# Nanobody mutations against a bacterial type-4 uracil-DNA glycosylase

Target, a bacterial type-4 uracil-DNA glycosylase: MLDAKVYSEFKTALAESNCTNCALSSSRRHIVVDRGSVDAKVLMIGEAPGENEDIQAKAFVGRAGQLLDEMMRGLGFDTNRESLIANVVKCRPPENRSPKQEEVDACLPFLKKQIALLKPKVILLLGAVALKHVIKDRGQFSMEKEVGQFFEHPDFPDVKFMVLYHPAFILRDPRKKPVMEEHLKRFKDYWDKNRSF

Starting nanobody binder, numbered sequentially along the chain: EVQLVESGGGLVQPGGSLRLSCAASGFDFDGFRMSWVRQAPGKGLEWVATINVDEGITDYVDSVKGRFTISRDNAKKSLYLQMNSLRAEDTAVYYCAKYNLDKGSFDSRGQGTLVTVSS

The two are predicted to dock like this:
Amino acid sequence: MLDAKVYSEFKTALAESNCTNCALSSSRRHIVVDRGSVDAKVLMIGEAPGENEDIQAKAFVGRAGQLLDEMMRGLGFDTNRESLIANVVKCRPPENRSPKQEEVDACLPFLKKQIALLKPKVILLLGAVALKHVIKDRGQFSMEKEVGQFFEHPDFPDVKFMVLYHPAFILRDPRKKPVMEEHLKRFKDYWDKNRSF
Amino acid sequence: EVQLVESGGGLVQPGGSLRLSCAASGFDFDGFRMSWVRQAPGKGLEWVATINVDEGITDYVDSVKGRFTISRDNAKKSLYLQMNSLRAEDTAVYYCAKYNLDKGSFDSRGQGTLVTVSS
């Protein structure tokens, strides 16, 4: 898997691997690698598969994913054609609990391989867990201060990042929806000006 | 079975403080985001605060920011809410809840503890 040179080979190998690198192997139905286009240069990274993702073997297909797709379609961005979506861990935690640090550490090499094979120009980090585990030198942070701002990191020299609220936060607190829509518009405006034809 | 038992509610004057506790059992408490939600008389449930599994990653409804502090003790399987500068509008039954990220809502909650803020 980790020695694959083509994303489709990596995806197939991981999905069929029956991976047992962490305890989530005992409770998952499917390994959930991604959703969207392997040719896309926008990568969205969430936390973990939920129940619908686990059933369908596709990332971000539950209520949070549907809300994300709706907001992006309102901006003229088709998440299935213009992005690839993945999670920090590829297996559903039991009862949808947060993934434990040891589960993330065991699974993170797959996410790093996805980034290396996809070579995205923009990474959207969906929520605090995604930010914490992808950008490890952040320390303590406030999501209110982190969201909606572009930044770069030396470990990913050709990537522009933005942190967003996880869409599940919007389901919990709909008063933050206009804030997330503003940040998504900022991403879309940047992307429209900077993407290659 | 999941059990969540809230305590620490009571009658307090405006400007006062209370500390709520929640004892959890029957699930892997350490692995879940935990929340406080409240229900004022005649109103629906309102989310108040959530704490992540990863230490001090916390979030609050705007009306309590700077006044309330959520915390957890994983060794004791306990969740806490320190409530300072209480106001009449904080009067509610407070529930400890197991947060479900997939739904963006709550799976389980206890019986609640009543907080009354009245002069």

All structures and outcomes here came from computational predictions assessed at the binding interface, not from measurements.

## 1. F32K

F32K, in the binder's CDR1, was predicted to disfavor binding. Phe32 had rested against target Glu95 and Arg97, but the lysine variant had no reliable placement. A flexible, charged chain may have been a poor substitute for a flat ring against this target loop.

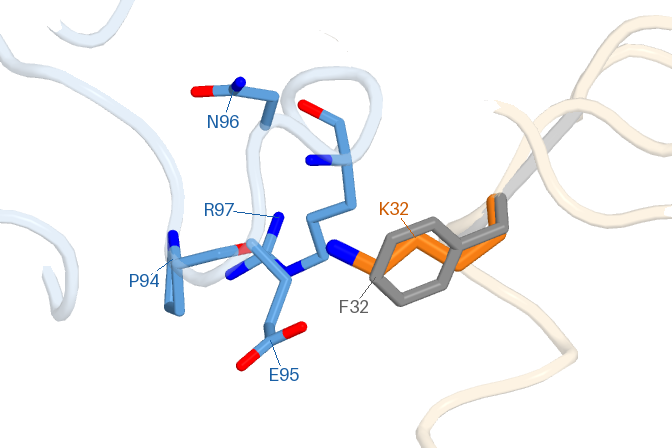
F32K on the earlier pose near target Glu95 and Arg97, with the old side chain gray, the new one orange and target residues blue. Here and below, any dashes link polar atoms that lie close in one sampled model; only those that persist from model to model count as bonds in the text.

## 2. D102T

With D102T in CDR3, the binder roughly matched the parent sequence in the predictions. Asp102 had touched target Gly50 and Asn96 and hydrogen-bonded to the Glu51 backbone, despite the nearby negative charges of Glu51 and Glu53. Thr102 instead bonded to target Asp137 in a different pose. The tie thus concealed another way of docking, and the mutation was not kept.

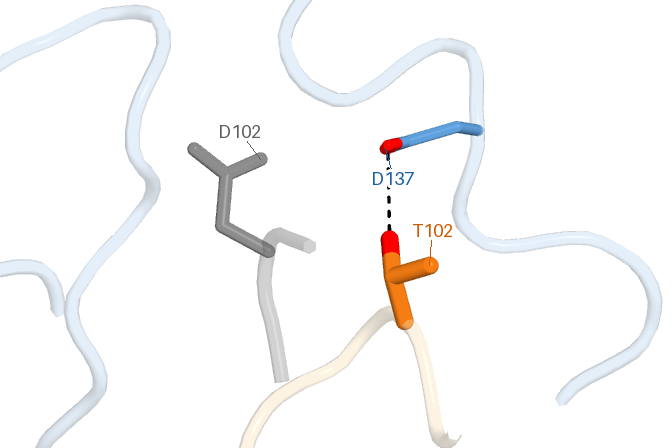
D102T near target Asp137, with the old binder laid onto the new pose.

## 3. I57F

The predicted affinity of the I57F variant came out behind that of the parent sequence. Ile57, in CDR2, had packed against Ala128 on a target helix, whereas the variant could not be docked with confidence. Both side chains are hydrophobic, so the ring's size or shape was the likelier problem.

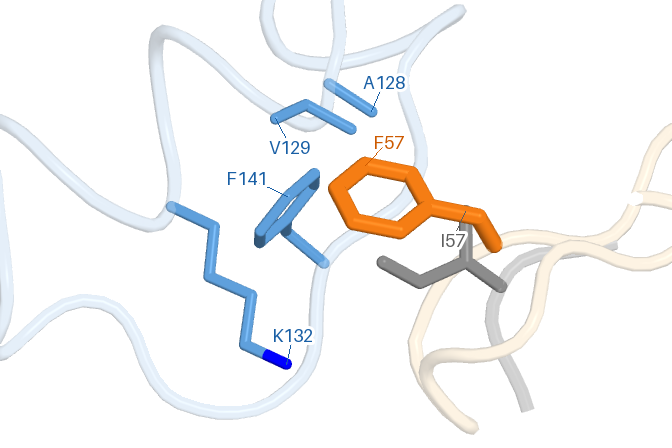
I57F on the earlier pose, with target Ala128, Val129, Lys132 and Phe141.

## 4. G104Q

The G104Q variant was expected to bind less strongly than the parent sequence. Gly104, in CDR3, had only grazed target Ala168, Leu171 and Arg172, and glutamine left the pose uncertain. Light contact need not mean spare room: glycine may have let the loop approach this helix closely.

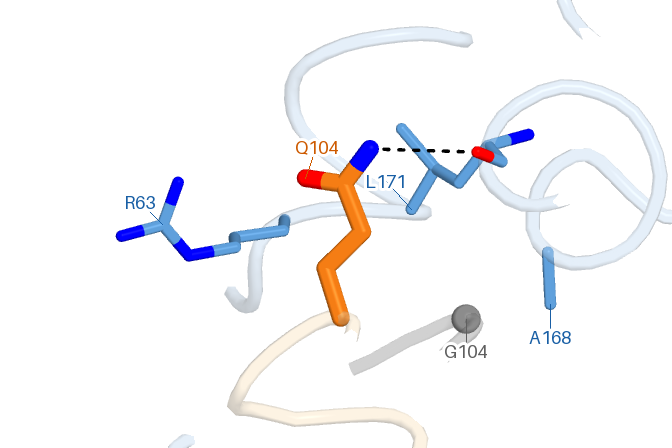
G104Q with target Arg63, Ala168 and Leu171.

## 5. G104Y

The G104Y mutation seemed to hurt predicted binding. Glycine's light contact with the target helix again gave way to an unresolved pose. Since an amide and an aromatic ring both fared poorly, the position probably depended on glycine's small size or backbone freedom.

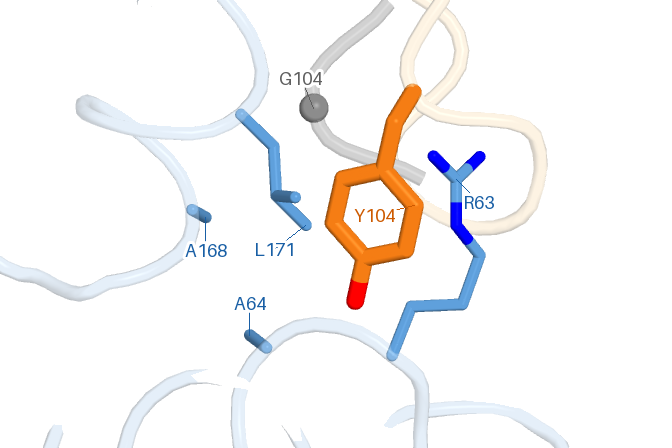
G104Y with target Arg63, Ala64, Ala168 and Leu171.

## 6. F32N/V53Y/D54F

F32N/V53Y/D54F, spanning CDR1 and CDR2, was computed to disfavor binding. In the parent sequence, Phe32 lay against target Glu95 and Arg97, Val53 touched target Ser98, and Asp54 formed a salt bridge with target Lys132. The variant had no dependable pose. Losing a ring, losing a charge or adding bulk could each have contributed.

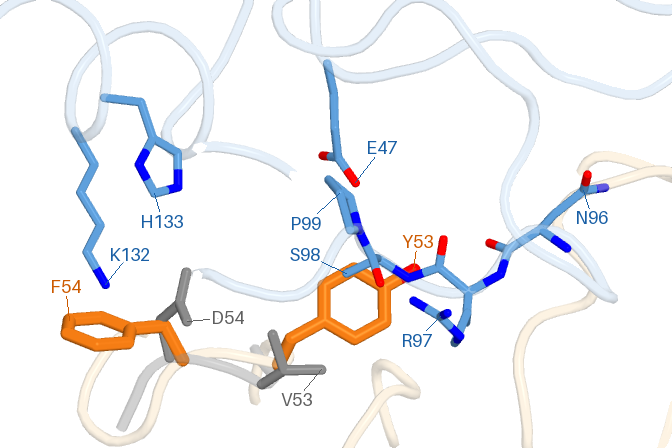
V53Y/D54F on the earlier pose, with target residues including Ser98 and Lys132.

## 7. G56S

With G56S in place, the binder was predicted to outperform the parent sequence. Gly56, in CDR2, had made no steady target contact, while Ser56 hydrogen-bonded to target Lys132. The small hydroxyl plausibly gave that lysine a second partner beside binder Asp54. Elsewhere, binder Phe106 gained packing against target Arg172, and binder Val53 eased away from target Ser98. G56S was carried forward.

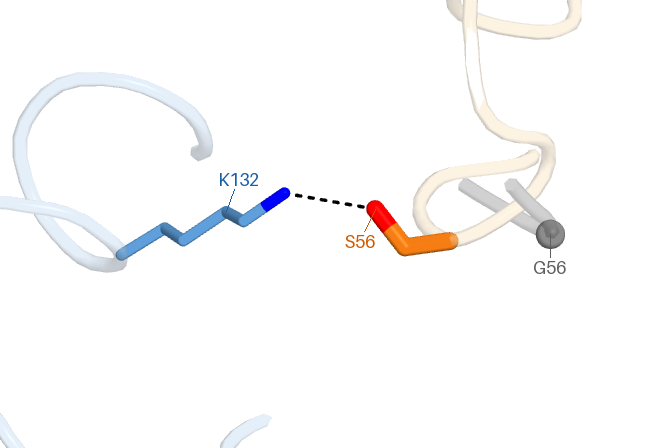
G56S with target Lys132.

## 8. Y99F

The computed affinity of the Y99F variant came out far ahead of that of the parent sequence. Tyr99, in CDR3, had hydrogen-bonded to the backbone of target Ala168 and leaned on Arg172. Phe99 gave up that bond and packed against both target Phe169 and Arg172, while binder Lys65 gained contact with target Glu144.

Removing the hydroxyl may have let the ring settle against its aromatic neighbor. A hydrogen bond does not always repay the cost of taking a polar group out of water. Y99F joined G56S in the parent sequence.

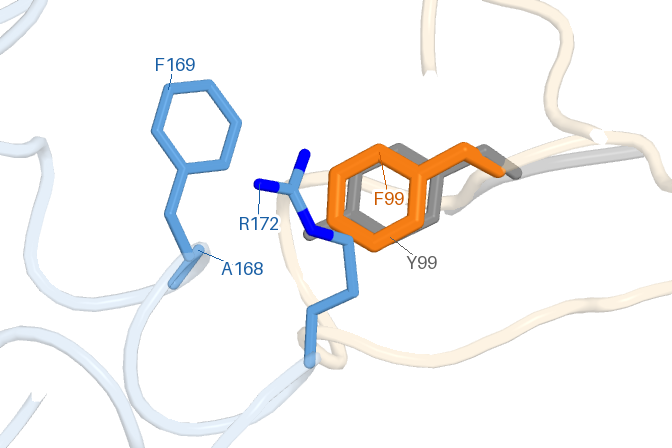
Y99F with target Ala168, Phe169 and Arg172.

## 9. I57L/F99V/G104R

I57L/F99V/G104R appeared to hurt modelled binding severely. Binder Ile57 had contacted target Ala128, Val129 and Phe141, binder Phe99 had met target Phe169 and Arg172, and binder Gly104 had shared a backbone-to-backbone hydrogen bond with that arginine. No trustworthy pose remained. The result fitted the earlier sensitivity of positions 57 and 104, without isolating any mutation.

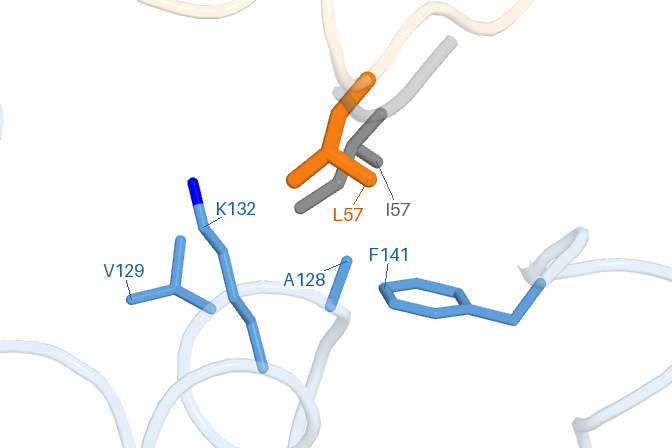
I57L with target Ala128, Val129, Lys132 and Phe141.

## 10. D28E

The D28E variant was predicted to bind about as strongly as the parent sequence. Asp28, in CDR1, now only brushed target Arg97 and Lys100, and the longer Glu28 reached Lys100 to form a salt bridge. Other shifts may have offset this: target Phe169 traded binder Phe99 for Trp47 and Asp59, and binder Arg33 and Thr50 each lost a hydrogen bond. Asp28 was retained.

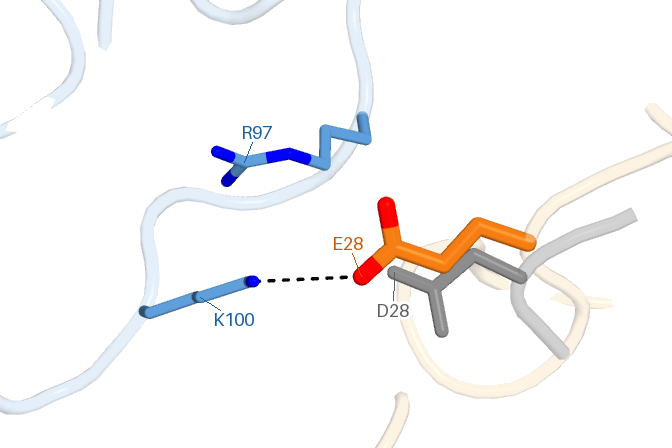
D28E with target Arg97 and Lys100.

## 11. D102P

With D102P, the binder fell far short of the parent sequence in the predictions. Asp102 had hydrogen-bonded to target Asn96 and the Glu51 backbone, whereas Pro102 lay against target Asp137 and His153 in a different pose. Threonine had also changed the pose, but without a penalty, so proline's rigid backbone or missing amide hydrogen may have mattered.

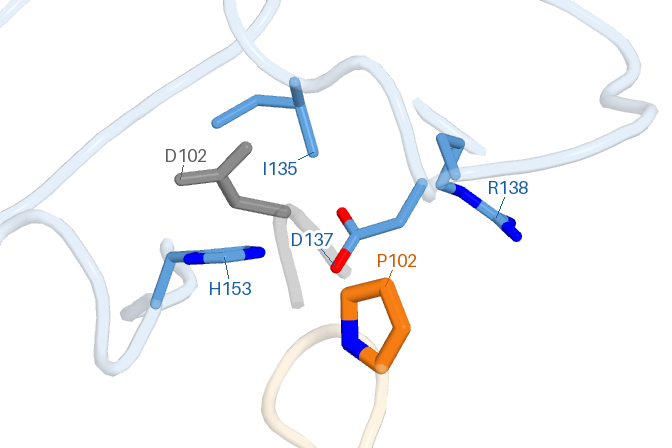
D102P near target Asp137 and His153, with the old binder laid onto the new pose.

## 12. D54Q/I57S/F106Q

The modelled affinity of D54Q/I57S/F106Q trailed that of the parent sequence by a wide margin. The mutations removed the charge that paired with target Lys132, the hydrophobic chain against target Ala128, Val129 and Phe141, and the ring against target Arg172. No convincing complex emerged, and the three costs could not be separated.

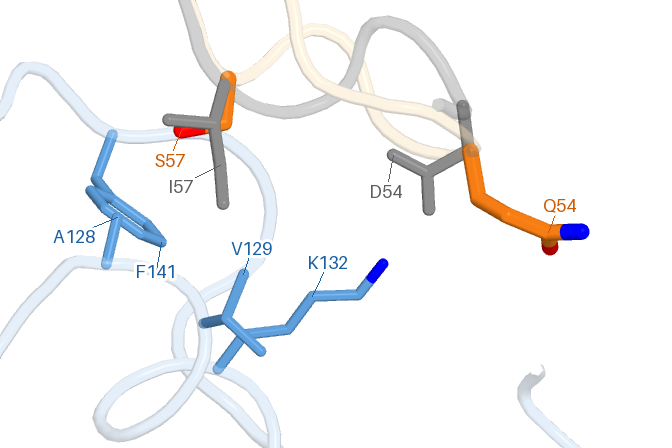
D54Q/I57S on the earlier pose, with target Ala128, Val129, Lys132 and Phe141.

## 13. D59G

D59G, in CDR2, was predicted to disfavor binding. Asp59 had formed a salt bridge with target Arg172, while Gly59 made no lasting contact. Binder Thr50 also lost its hydrogen bond to that arginine, and binder Phe99 moved from target Phe169 to Leu171. The aspartate may have helped organize its surroundings as well as supplying charge.

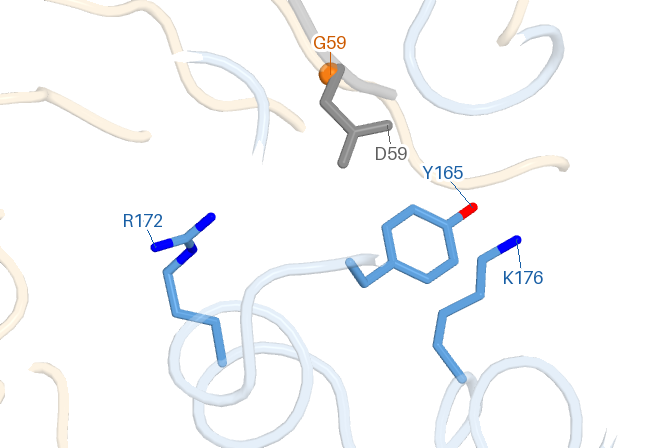
D59G with target Tyr165, Arg172 and Lys176.

## 14. S56T

With S56T in place, the binder was computed to underperform the parent sequence. Serine's hydrogen bond to target Lys132 dwindled to a glancing contact. The pose shifted, and binder Trp47, Thr50 and Asp59 lost their interactions with target Arg172. Threonine keeps the hydroxyl, so its extra methyl group probably spoiled the fit.

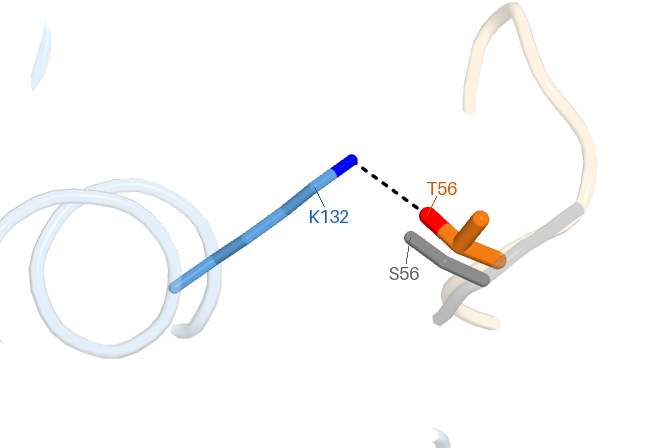
S56T with target Lys132.

## 15. I57K

The I57K variant came out behind the parent sequence in predicted affinity. Ile57 had covered target Ala128, Val129 and Phe141, but Lys57 found no steady partner. This nonpolar patch presumably offered a charged amine little compensation for leaving water.

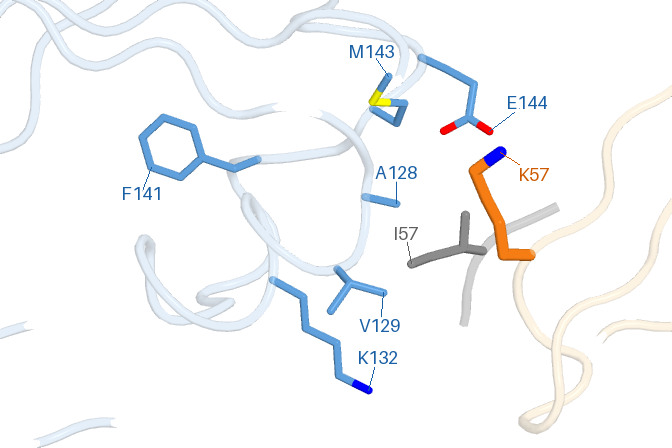
I57K with target residues including Ala128, Val129 and Phe141.

## 16. R33Y/F99D/L101E

The R33Y/F99D/L101E variant was expected to bind much less strongly than the parent sequence. Binder Arg33 had made a salt bridge with target Glu47 and a hydrogen bond with Ser98. Binder Leu101 had nestled against target Glu47, His166, Ala168 and Phe169, sharing the last with binder Phe99. The variant could not be placed reliably. Two new carboxylates on a partly hydrophobic surface beside a target glutamate were a plausible cause, though neither was tested alone.

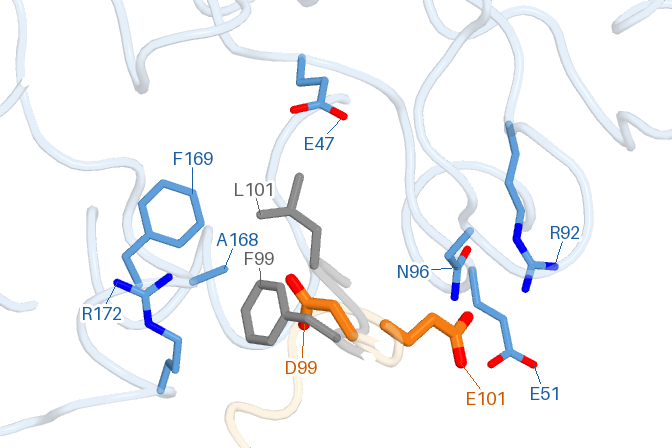
F99D/L101E on the earlier pose, with target residues including Glu47, Ala168, Phe169 and Arg172.

## 17. K98H/L101N/G104D

K98H/L101N/G104D, all in CDR3, seemed to hurt predicted binding greatly. Binder Lys98 had only skimmed target Glu95, but binder Leu101 had packed around target Phe169, and binder Gly104 had bonded to the backbone of target Arg172. The new pose was uncertain. Replacing the leucine and glycine looked costliest, although their effects were not isolated here.

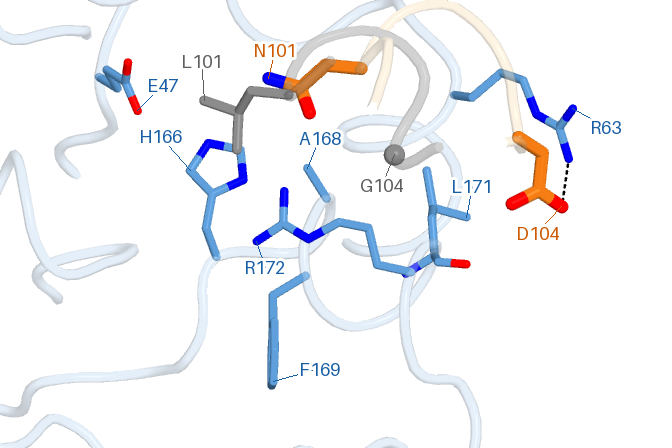
L101N/G104D with target residues including Glu47, His166, Phe169 and Arg172.

## 18. R33Y/V53A/E55G

R33Y/V53A/E55G, across CDR1 and CDR2, was predicted to favor binding. Tyr33 gave up arginine's salt bridge to target Glu47 and bond to Ser98, instead hydrogen-bonding to Glu47 and packing against both it and Phe169. Binder Ala53, like valine, scarcely met target Ser98, and position 55 had no steady contact either way.

Elsewhere, binder Trp47 gained a backbone hydrogen bond to target Arg175, while binder Asn52 and Phe99 gained packing against target Val129 and Ala168, respectively. Tyrosine plausibly suited a site with both acidic and aromatic neighbors, but the gain belonged to the three mutations together. All were kept.

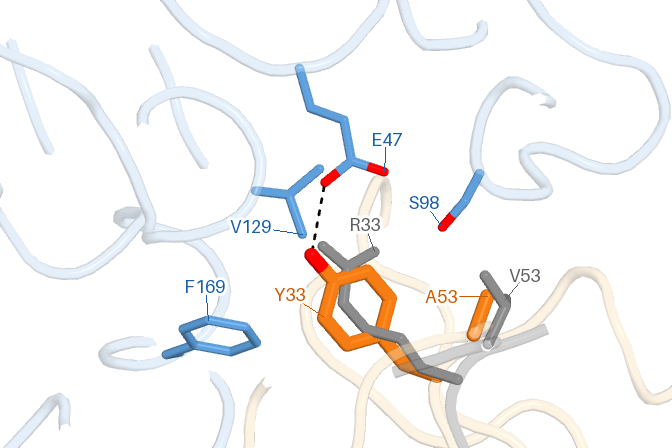
R33Y/V53A with target Glu47, Ser98, Val129 and Phe169.

## The resulting binder and the target's preferences

The best design overall carried R33Y/V53A/E55G/G56S/Y99F and ranked far above the start, with a confidently predicted interface.

Its sequence: EVQLVESGGGLVQPGGSLRLSCAASGFDFDGFYMSWVRQAPGKGLEWVATINADGSITDYVDSVKGRFTISRDNAKKSLYLQMNSLRAEDTAVYYCAKFNLDKGSFDSRGQGTLVTVSS

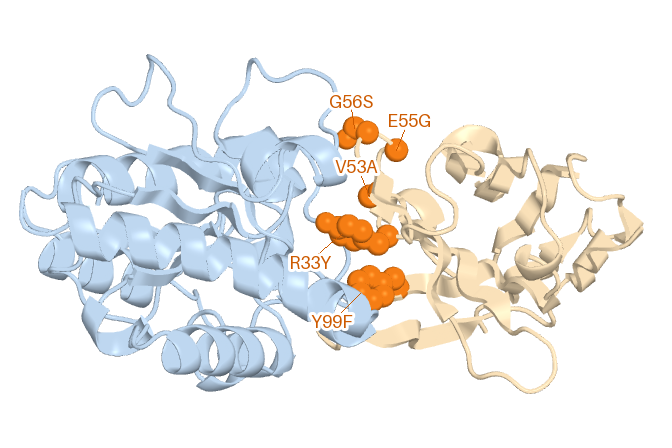
The whole final complex, with the target pale blue, the binder pale orange and side chains that differ from the start as orange spheres.

The predictions favored hydrophobic CDR3 side chains against the target helix bearing Ala168, Phe169 and Arg172. Binder Phe99 was much preferred to tyrosine, and Leu101 and Phe106 added packing, although those two were only changed in combinations. Position 104 did best as glycine, its backbone bonded to target Arg172.

In CDR2, they favored Ile57 against target Ala128 and Val129, with Asp54 and the small Ser56 meeting target Lys132. Binder Asp59 supplied an acid for a basic partner, first target Arg172 and finally Lys176. In CDR1, they favored the Phe32 ring against target Glu95 and Arg97 and, alongside its companion mutations, binder Tyr33 against target Glu47 and Phe169.

The predictions argued against lysine at binder position 32, lysine or phenylalanine at 57, threonine at 56, glycine at 59, proline at 102 and added bulk at 104, as well as combinations that made the hydrophobic CDR3 contacts polar or charged.